Changing a nanobody against a Corchorus TF-B3 domain-containing protein

The target was a TF-B3 domain-containing protein from Corchorus, possibly just one domain of it, and the binder was a nanobody. Nothing was tested in the laboratory: all structures and effects on binding were predicted by a model.

Target sequence: MKLLFTKQLSKTDVEKRLAIPTSSLRAFNLNVDAYSVGFEAEDMKSGRIWQFQCTTRTKGFYSKPIISKGWVQFVKFKQLRVGDRVTFYKSNEHNEAQVPYKVEVERKLKLLGKLVWAKV

Starting nanobody: QVQLQESGGGLVQAGGSLRLSCAASERTSSFSAMGWFRQAPGREREFLAQIFIYSGNTYYAESVKDRTTISRDNAKNTVYLEMNNLNADDTGIYFCAATKFAGGFRESGYDYWGQGTQVTVSS

Residues are numbered sequentially along each chain, without an antibody scheme. The starting design sat against the target's strands using two loops. In CDR2, Phe52 lay against target Glu40, Ile49 and Gln51, while Ser55 hydrogen-bonded to Gln51, and Asn57 and Tyr59 to Glu40. In CDR3, Gly103 paired backbone to backbone with target Ile49, Phe101 rested on the helical Gln73 and Phe77, and Asp111 formed a salt bridge with Arg48. Each round was compared with the baseline, the best design up to that point.

Round 1. Following Y59F, G103Q and G109F, the complex was predicted to be less stable. The variant could not be placed reliably. It lacked the binder Tyr59 hydroxyl that had bonded to target Glu40 and added bulk beside target Ile49 and Arg48, but no single change could be blamed.

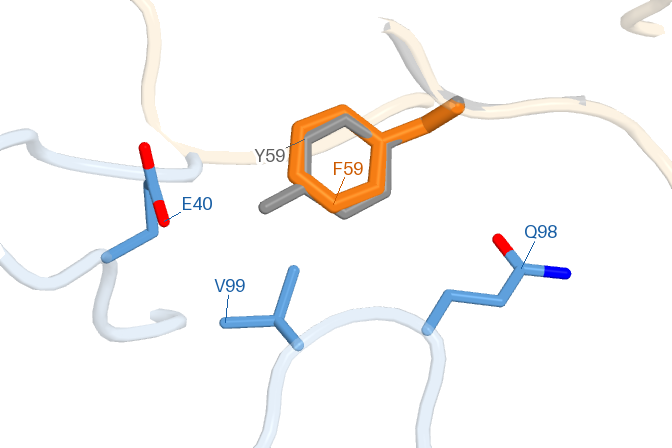
Y59F overlaid on the earlier pose near target Glu40, Gln98 and Val99, with the old side chain gray, the new one orange and target residues blue. Dashes in these pictures mark polar contacts in a single prediction; the discussion ignores those that don't recur across predictions.

Round 2. The R106V variant lost much predicted strength against the baseline. Binder Arg106 had only grazed target Ser46 and Gly47, yet valine left the binding position uncertain. Such light contact did not explain so large a loss.

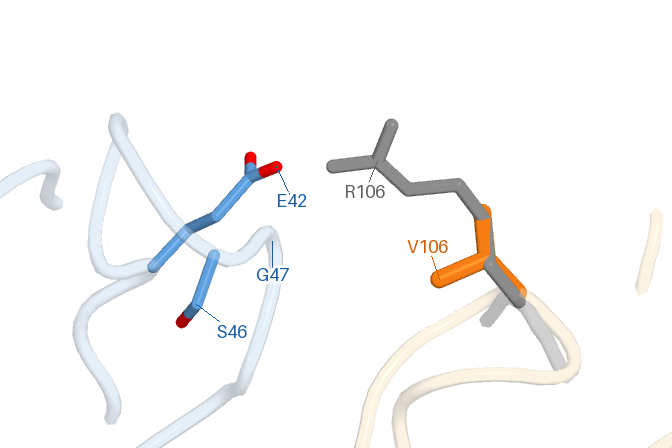
R106V overlaid on the earlier pose near target Glu42, Ser46 and Gly47.

Round 3. Y54F seemed not to matter for predicted binding. Neither tyrosine nor phenylalanine at this CDR2 position touched the target consistently, so the hydroxyl presumably had little to contribute. The baseline was retained.

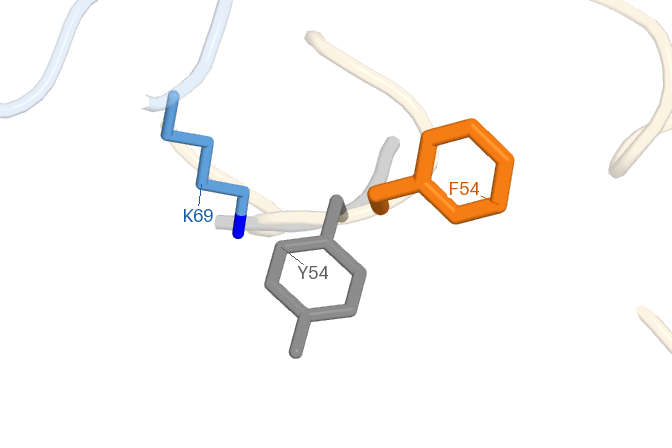
Y54F with target Lys69.

Round 4. With F52Q, A102M and G109D, the modelled complex was far less stable. No dependable pose emerged. The binder lost the Phe52 ring from target Glu40, Ile49 and Gln51, and took on a longer side chain where Ala102 had met target Arg48 and Trp50. Either could have hurt, as could the new aspartate.

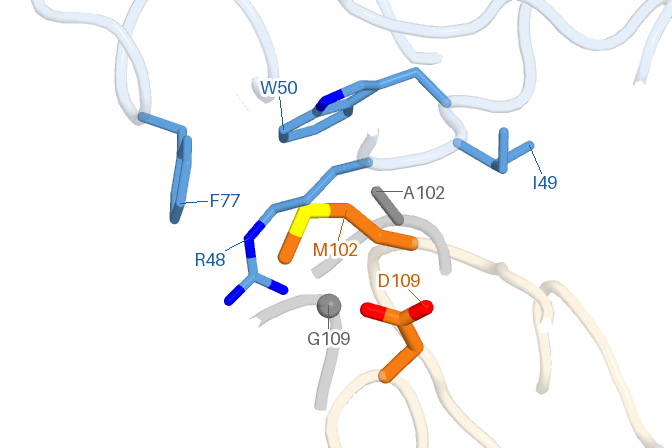
A102M and G109D with target Arg48, Ile49, Trp50 and Phe77.

Round 5. The interaction made by the S32T variant was predicted to weaken. Ser32, in the binder's CDR1, had brushed target Gln51, and with threonine the placement became unreliable. The extra methyl may have been hard to accommodate, although the contacts did not show this.

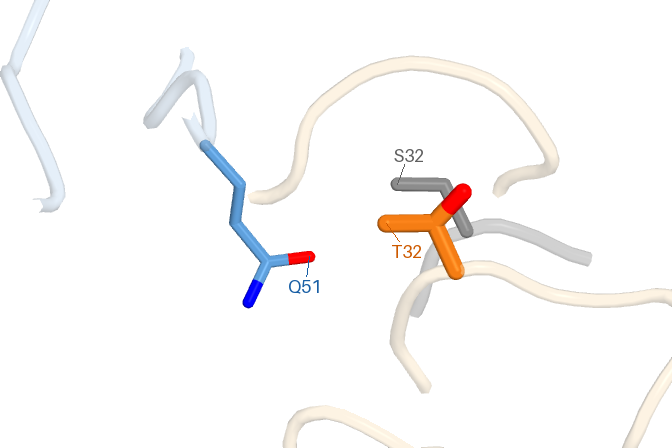
S32T with target Gln51.

Round 6. G104I appeared to hurt predicted binding. Binder Gly104 had lightly touched target Gly47 and Ile49, and the isoleucine variant had no well-defined pose. Glycine takes little room and allows unusual backbone angles, either of which this part of CDR3 may have needed.

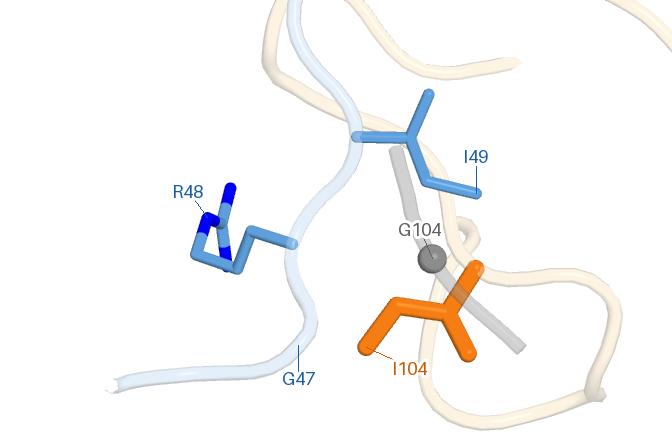
G104I with target Gly47, Arg48 and Ile49.

Round 7. Following Y54E, G103R and F105Y, the computed complex was less stable. Its arrangement was uncertain. Arginine at binder position 103 brought bulk and positive charge near target Arg48, while tyrosine added a hydroxyl where Phe105 had met target Ile49, Gln98 and Val99. Their effects could not be separated from that of Y54E.

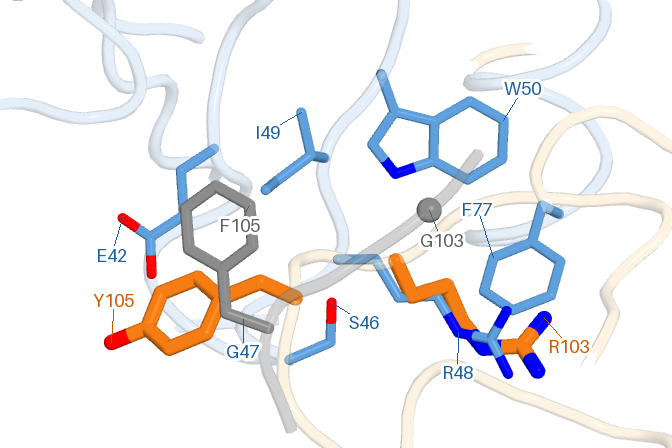
F105Y and G103R overlaid on the earlier pose near target Glu42, Arg48, Ile49 and Trp50.

Round 8. The F105D variant fell far below the baseline in predicted strength. Binder Phe105 had covered target Ile49, Gln98 and Val99, and the model could not settle on a pose with aspartate. A short, charged side chain was probably a poor partner for this largely nonpolar patch.

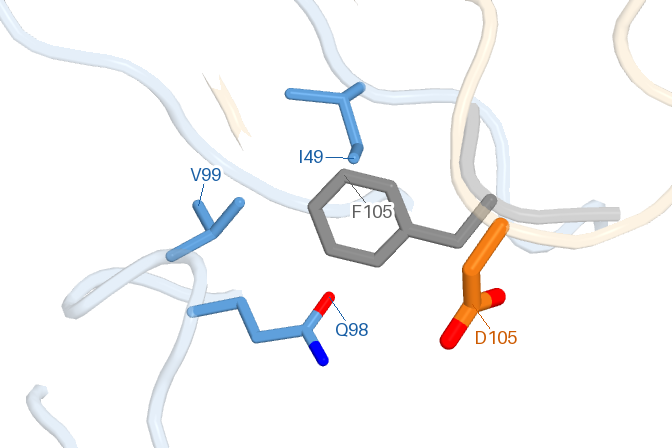
F105D overlaid on the earlier pose near target Ile49, Gln98 and Val99.

Round 9. G109F, on its own, seemed to help predicted binding greatly and became the baseline. Binder Gly109 had scarcely reached target Arg48, whereas phenylalanine lay against both Gly47 and Arg48. Aromatic rings sit well on arginine, which plausibly explained the gain. Binder Tyr54 also reached target Lys69 and Ser55 bonded to Glu40, although Thr99 and Phe101 lost hydrogen bonds to Arg48. In round 1, the companion changes had evidently masked this benefit.

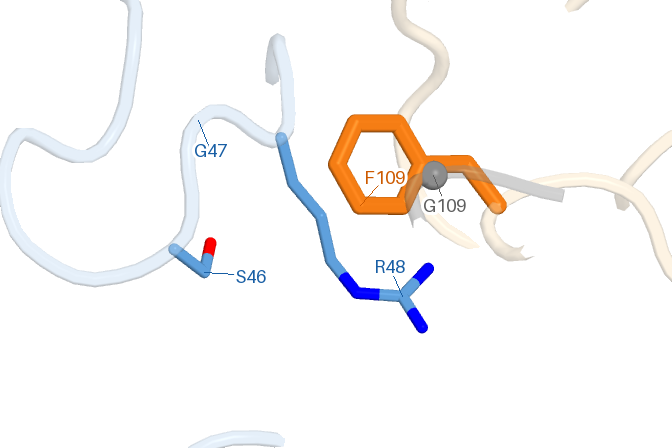
G109F with target Ser46, Gly47 and Arg48.

Round 10. After G104Y, the complex was predicted to be much less stable. Binder Gly104 had been just within reach of target Ile49, and tyrosine left no trustworthy pose. As with isoleucine, a large side chain seemed not to fit this stretch of the loop.

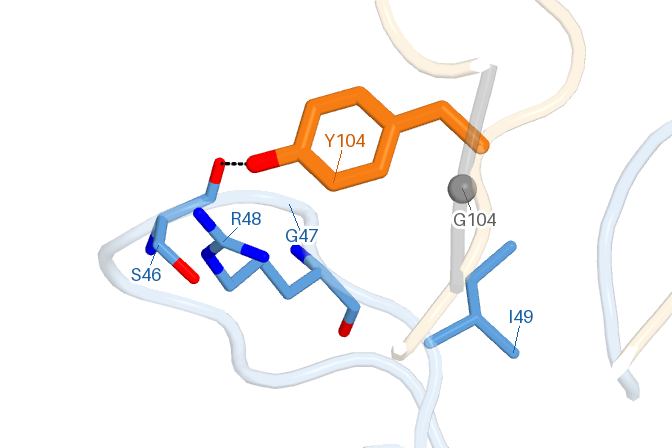
G104Y with target Ser46, Gly47, Arg48 and Ile49.

Round 11. The variant carrying S32N, S55R and S108G lost considerable predicted strength. It could not be positioned with confidence. Binder Ser32 and Ser108 had made only marginal contacts, but Ser55 had hydrogen-bonded to target Glu40 and Gln51. Arginine may have been too long for that spot, though it was never tried alone.

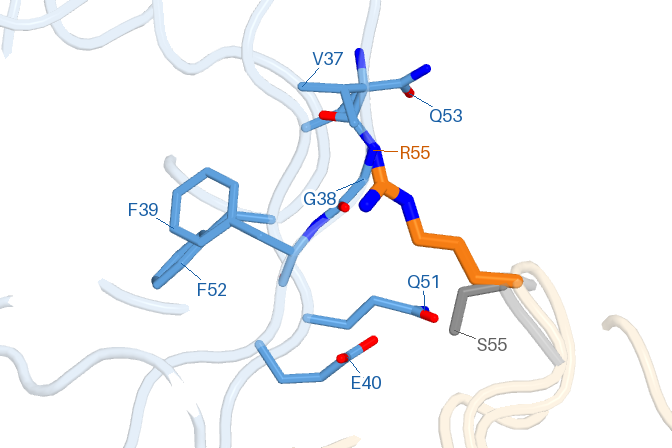
S55R overlaid on the earlier pose near target Gly38, Glu40, Gln51 and Gln53.

Round 12. A102G appeared to help predicted binding and was carried forward. Binder Ala102 had pressed against target Trp50, while glycine only skimmed Ile49 and Trp50. Binder Phe101 and Phe109 gained backbone hydrogen bonds to target Arg48, although Ser55 lost its bond to Glu40. Removing the methyl may have let the loop settle better along the strand.

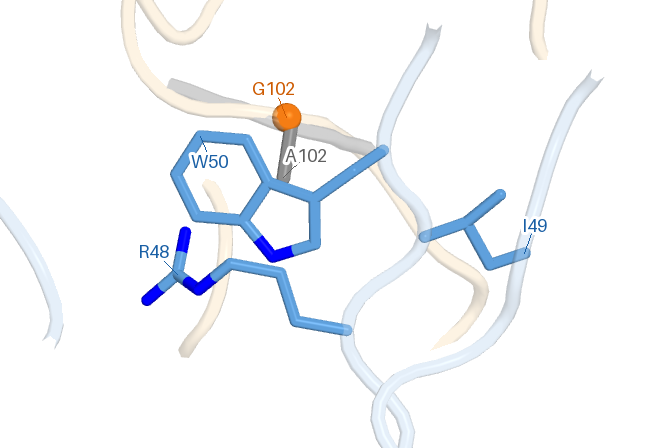
A102G with target Arg48, Ile49 and Trp50.

Round 13. Following I53F, Y54L and F101L, the modelled complex was more stable, and all three changes entered the baseline. Binder Phe53 now brushed target Gln51. Leu54 kept tyrosine's contact with target Lys69, added contacts with the target's Gln51 and Phe52, and made a backbone hydrogen bond to Gln51. Leu101 preserved phenylalanine's contacts with target Arg48, Gln73 and Phe77. Binder Ser55 switched its side-chain bond from Gln51 to Glu40, and Phe109 lost its backbone bond to Arg48. A closer CDR2 fit may have helped, but the credit belonged to the set.

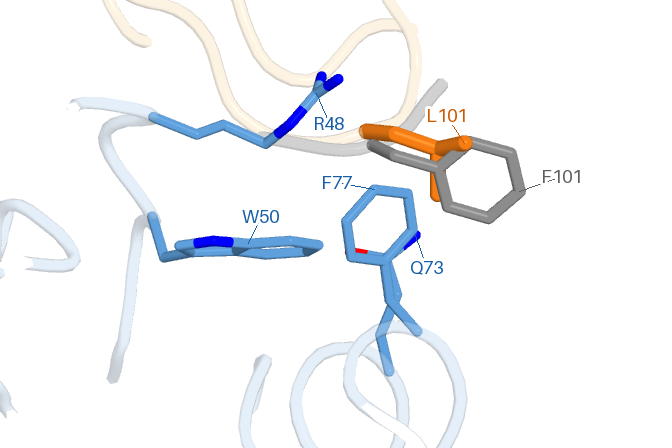
F101L with target Arg48, Trp50, Gln73 and Phe77.

Round 14. The interaction made by the G103D variant was predicted to be far weaker. Aspartate kept the backbone pairing with target Ile49 and added a salt bridge to Arg48. However, binder Lys100 and Leu101 lost their hold on target Gln73, Leu101 lost its backbone bond to Arg48, and binder Glu62 came near the like-charged target Glu96. The salt bridge apparently could not pay for disturbing the loop.

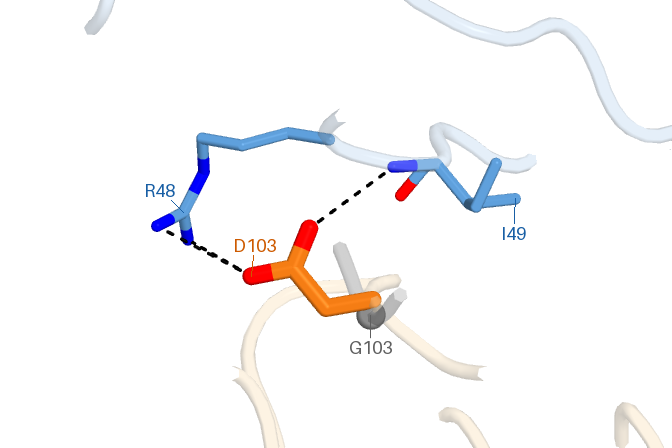
G103D with target Arg48 and Ile49.

Round 15. F109W seemed to make little difference to predicted binding, so phenylalanine stayed. Tryptophan covered target Gly47 and Arg48 and extended to Ser46. That gain may have been offset elsewhere, as binder Phe52, Leu101 and Phe105 lost contact with target Gln51, Phe77 and Ile49, respectively.

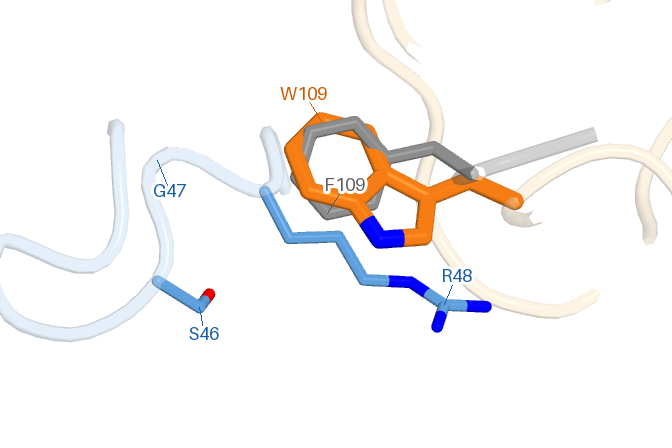
F109W with target Ser46, Gly47 and Arg48.

Round 16. With G103T, the computed complex was far less stable. The pairing with target Ile49 survived, but the backbone bond to target Arg48 passed from binder Leu101 to Gly102, and Phe105 left target Val99. Even a modest, uncharged side chain seemed to shift the loop.

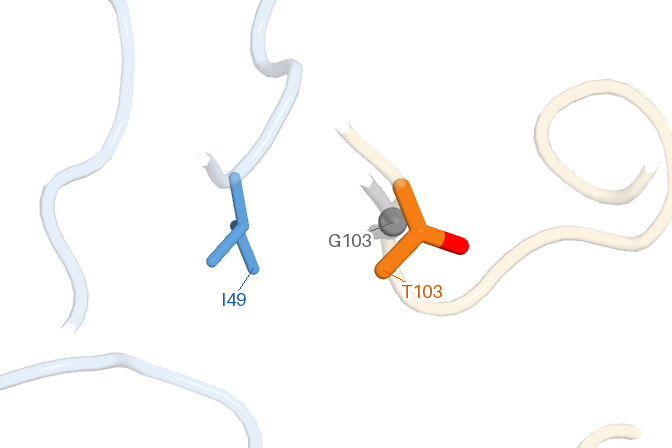
G103T with target Ile49.

Round 17. The G103H variant lost a great deal of predicted strength. Histidine also paired with target Ile49 through its backbone, but binder Lys100 and Leu101 let go of target Gln73, and Leu101 again lost its bond to Arg48. Similar losses from such different side chains suggested that the position needed glycine's small size or flexibility.

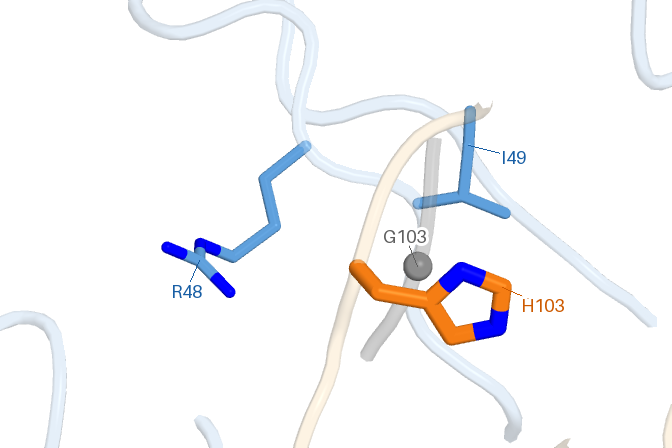
G103H with target Arg48 and Ile49.

Round 18. Y59W, F105Y and F109V together appeared to hurt predicted binding severely. Binder Trp59 still lay on the target but lacked tyrosine's hydrogen bond to Glu40. Tyr105 bonded to target Glu42 instead of covering Ile49 and Val99. Val109 gained a backbone bond to target Arg48 but no longer reached Gly47, and binder Leu54 withdrew from target Gln51 and Phe52. The new polar contacts apparently did not compensate, though no single cause was isolated.

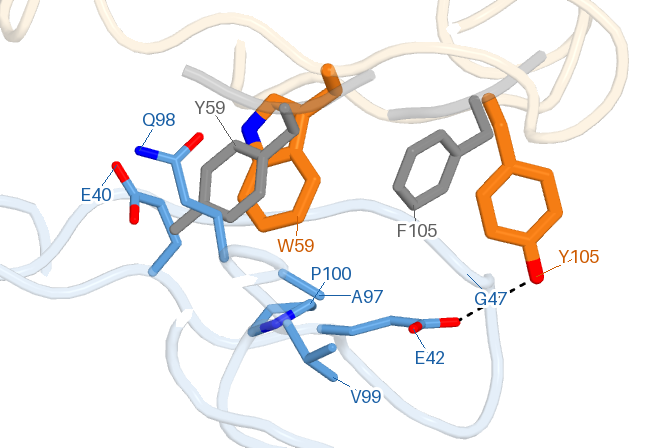
Y59W and F105Y with target Glu40, Glu42, Gln98, Val99 and Pro100.

The best design overall came from round 13 and carried I53F, Y54L, F101L, A102G and G109F. It was predicted to bind far better than the start, with a confidently modelled interface.

Final nanobody: QVQLQESGGGLVQAGGSLRLSCAASERTSSFSAMGWFRQAPGREREFLAQIFFLSGNTYYAESVKDRTTISRDNAKNTVYLEMNNLNADDTGIYFCAATKLGGGFRESFYDYWGQGTQVTVSS

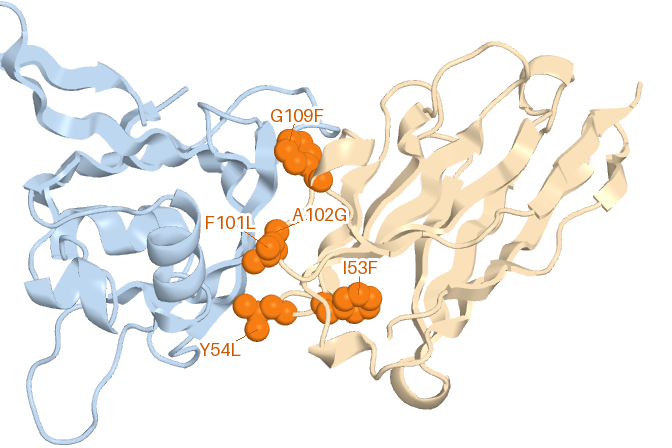
The final complex, with the target pale blue, the binder pale orange and side chains that differ from the start as orange spheres.

For this target, the predictions favored a CDR3 lying closely along the strand from Gly47 to Trp50. That meant glycines at binder positions 102 to 104, with Gly103 pairing with target Ile49, and larger side chains on either side. Leucine or phenylalanine at 101 met target Gln73 and Phe77, Phe105 covered Ile49 and Val99, and phenylalanine or tryptophan at 109 lay on Gly47 and Arg48. Binder Arg106, which bonded to the backbone of target Ser46 in the final model, was also worth keeping.

In CDR2, the favored design combined nonpolar Phe52 and Leu54 around target Gln51 with Ser55, Asn57 and Tyr59 hydrogen-bonding to target Glu40, though their individual contributions were not established. CDR1 added a bond from Ser32 to target Gln51. The predictions argued against side chains at binder positions 103 and 104, aspartate at 105, valine at 106 and threonine at 32, and against gaining a polar contact at the expense of the surrounding fit.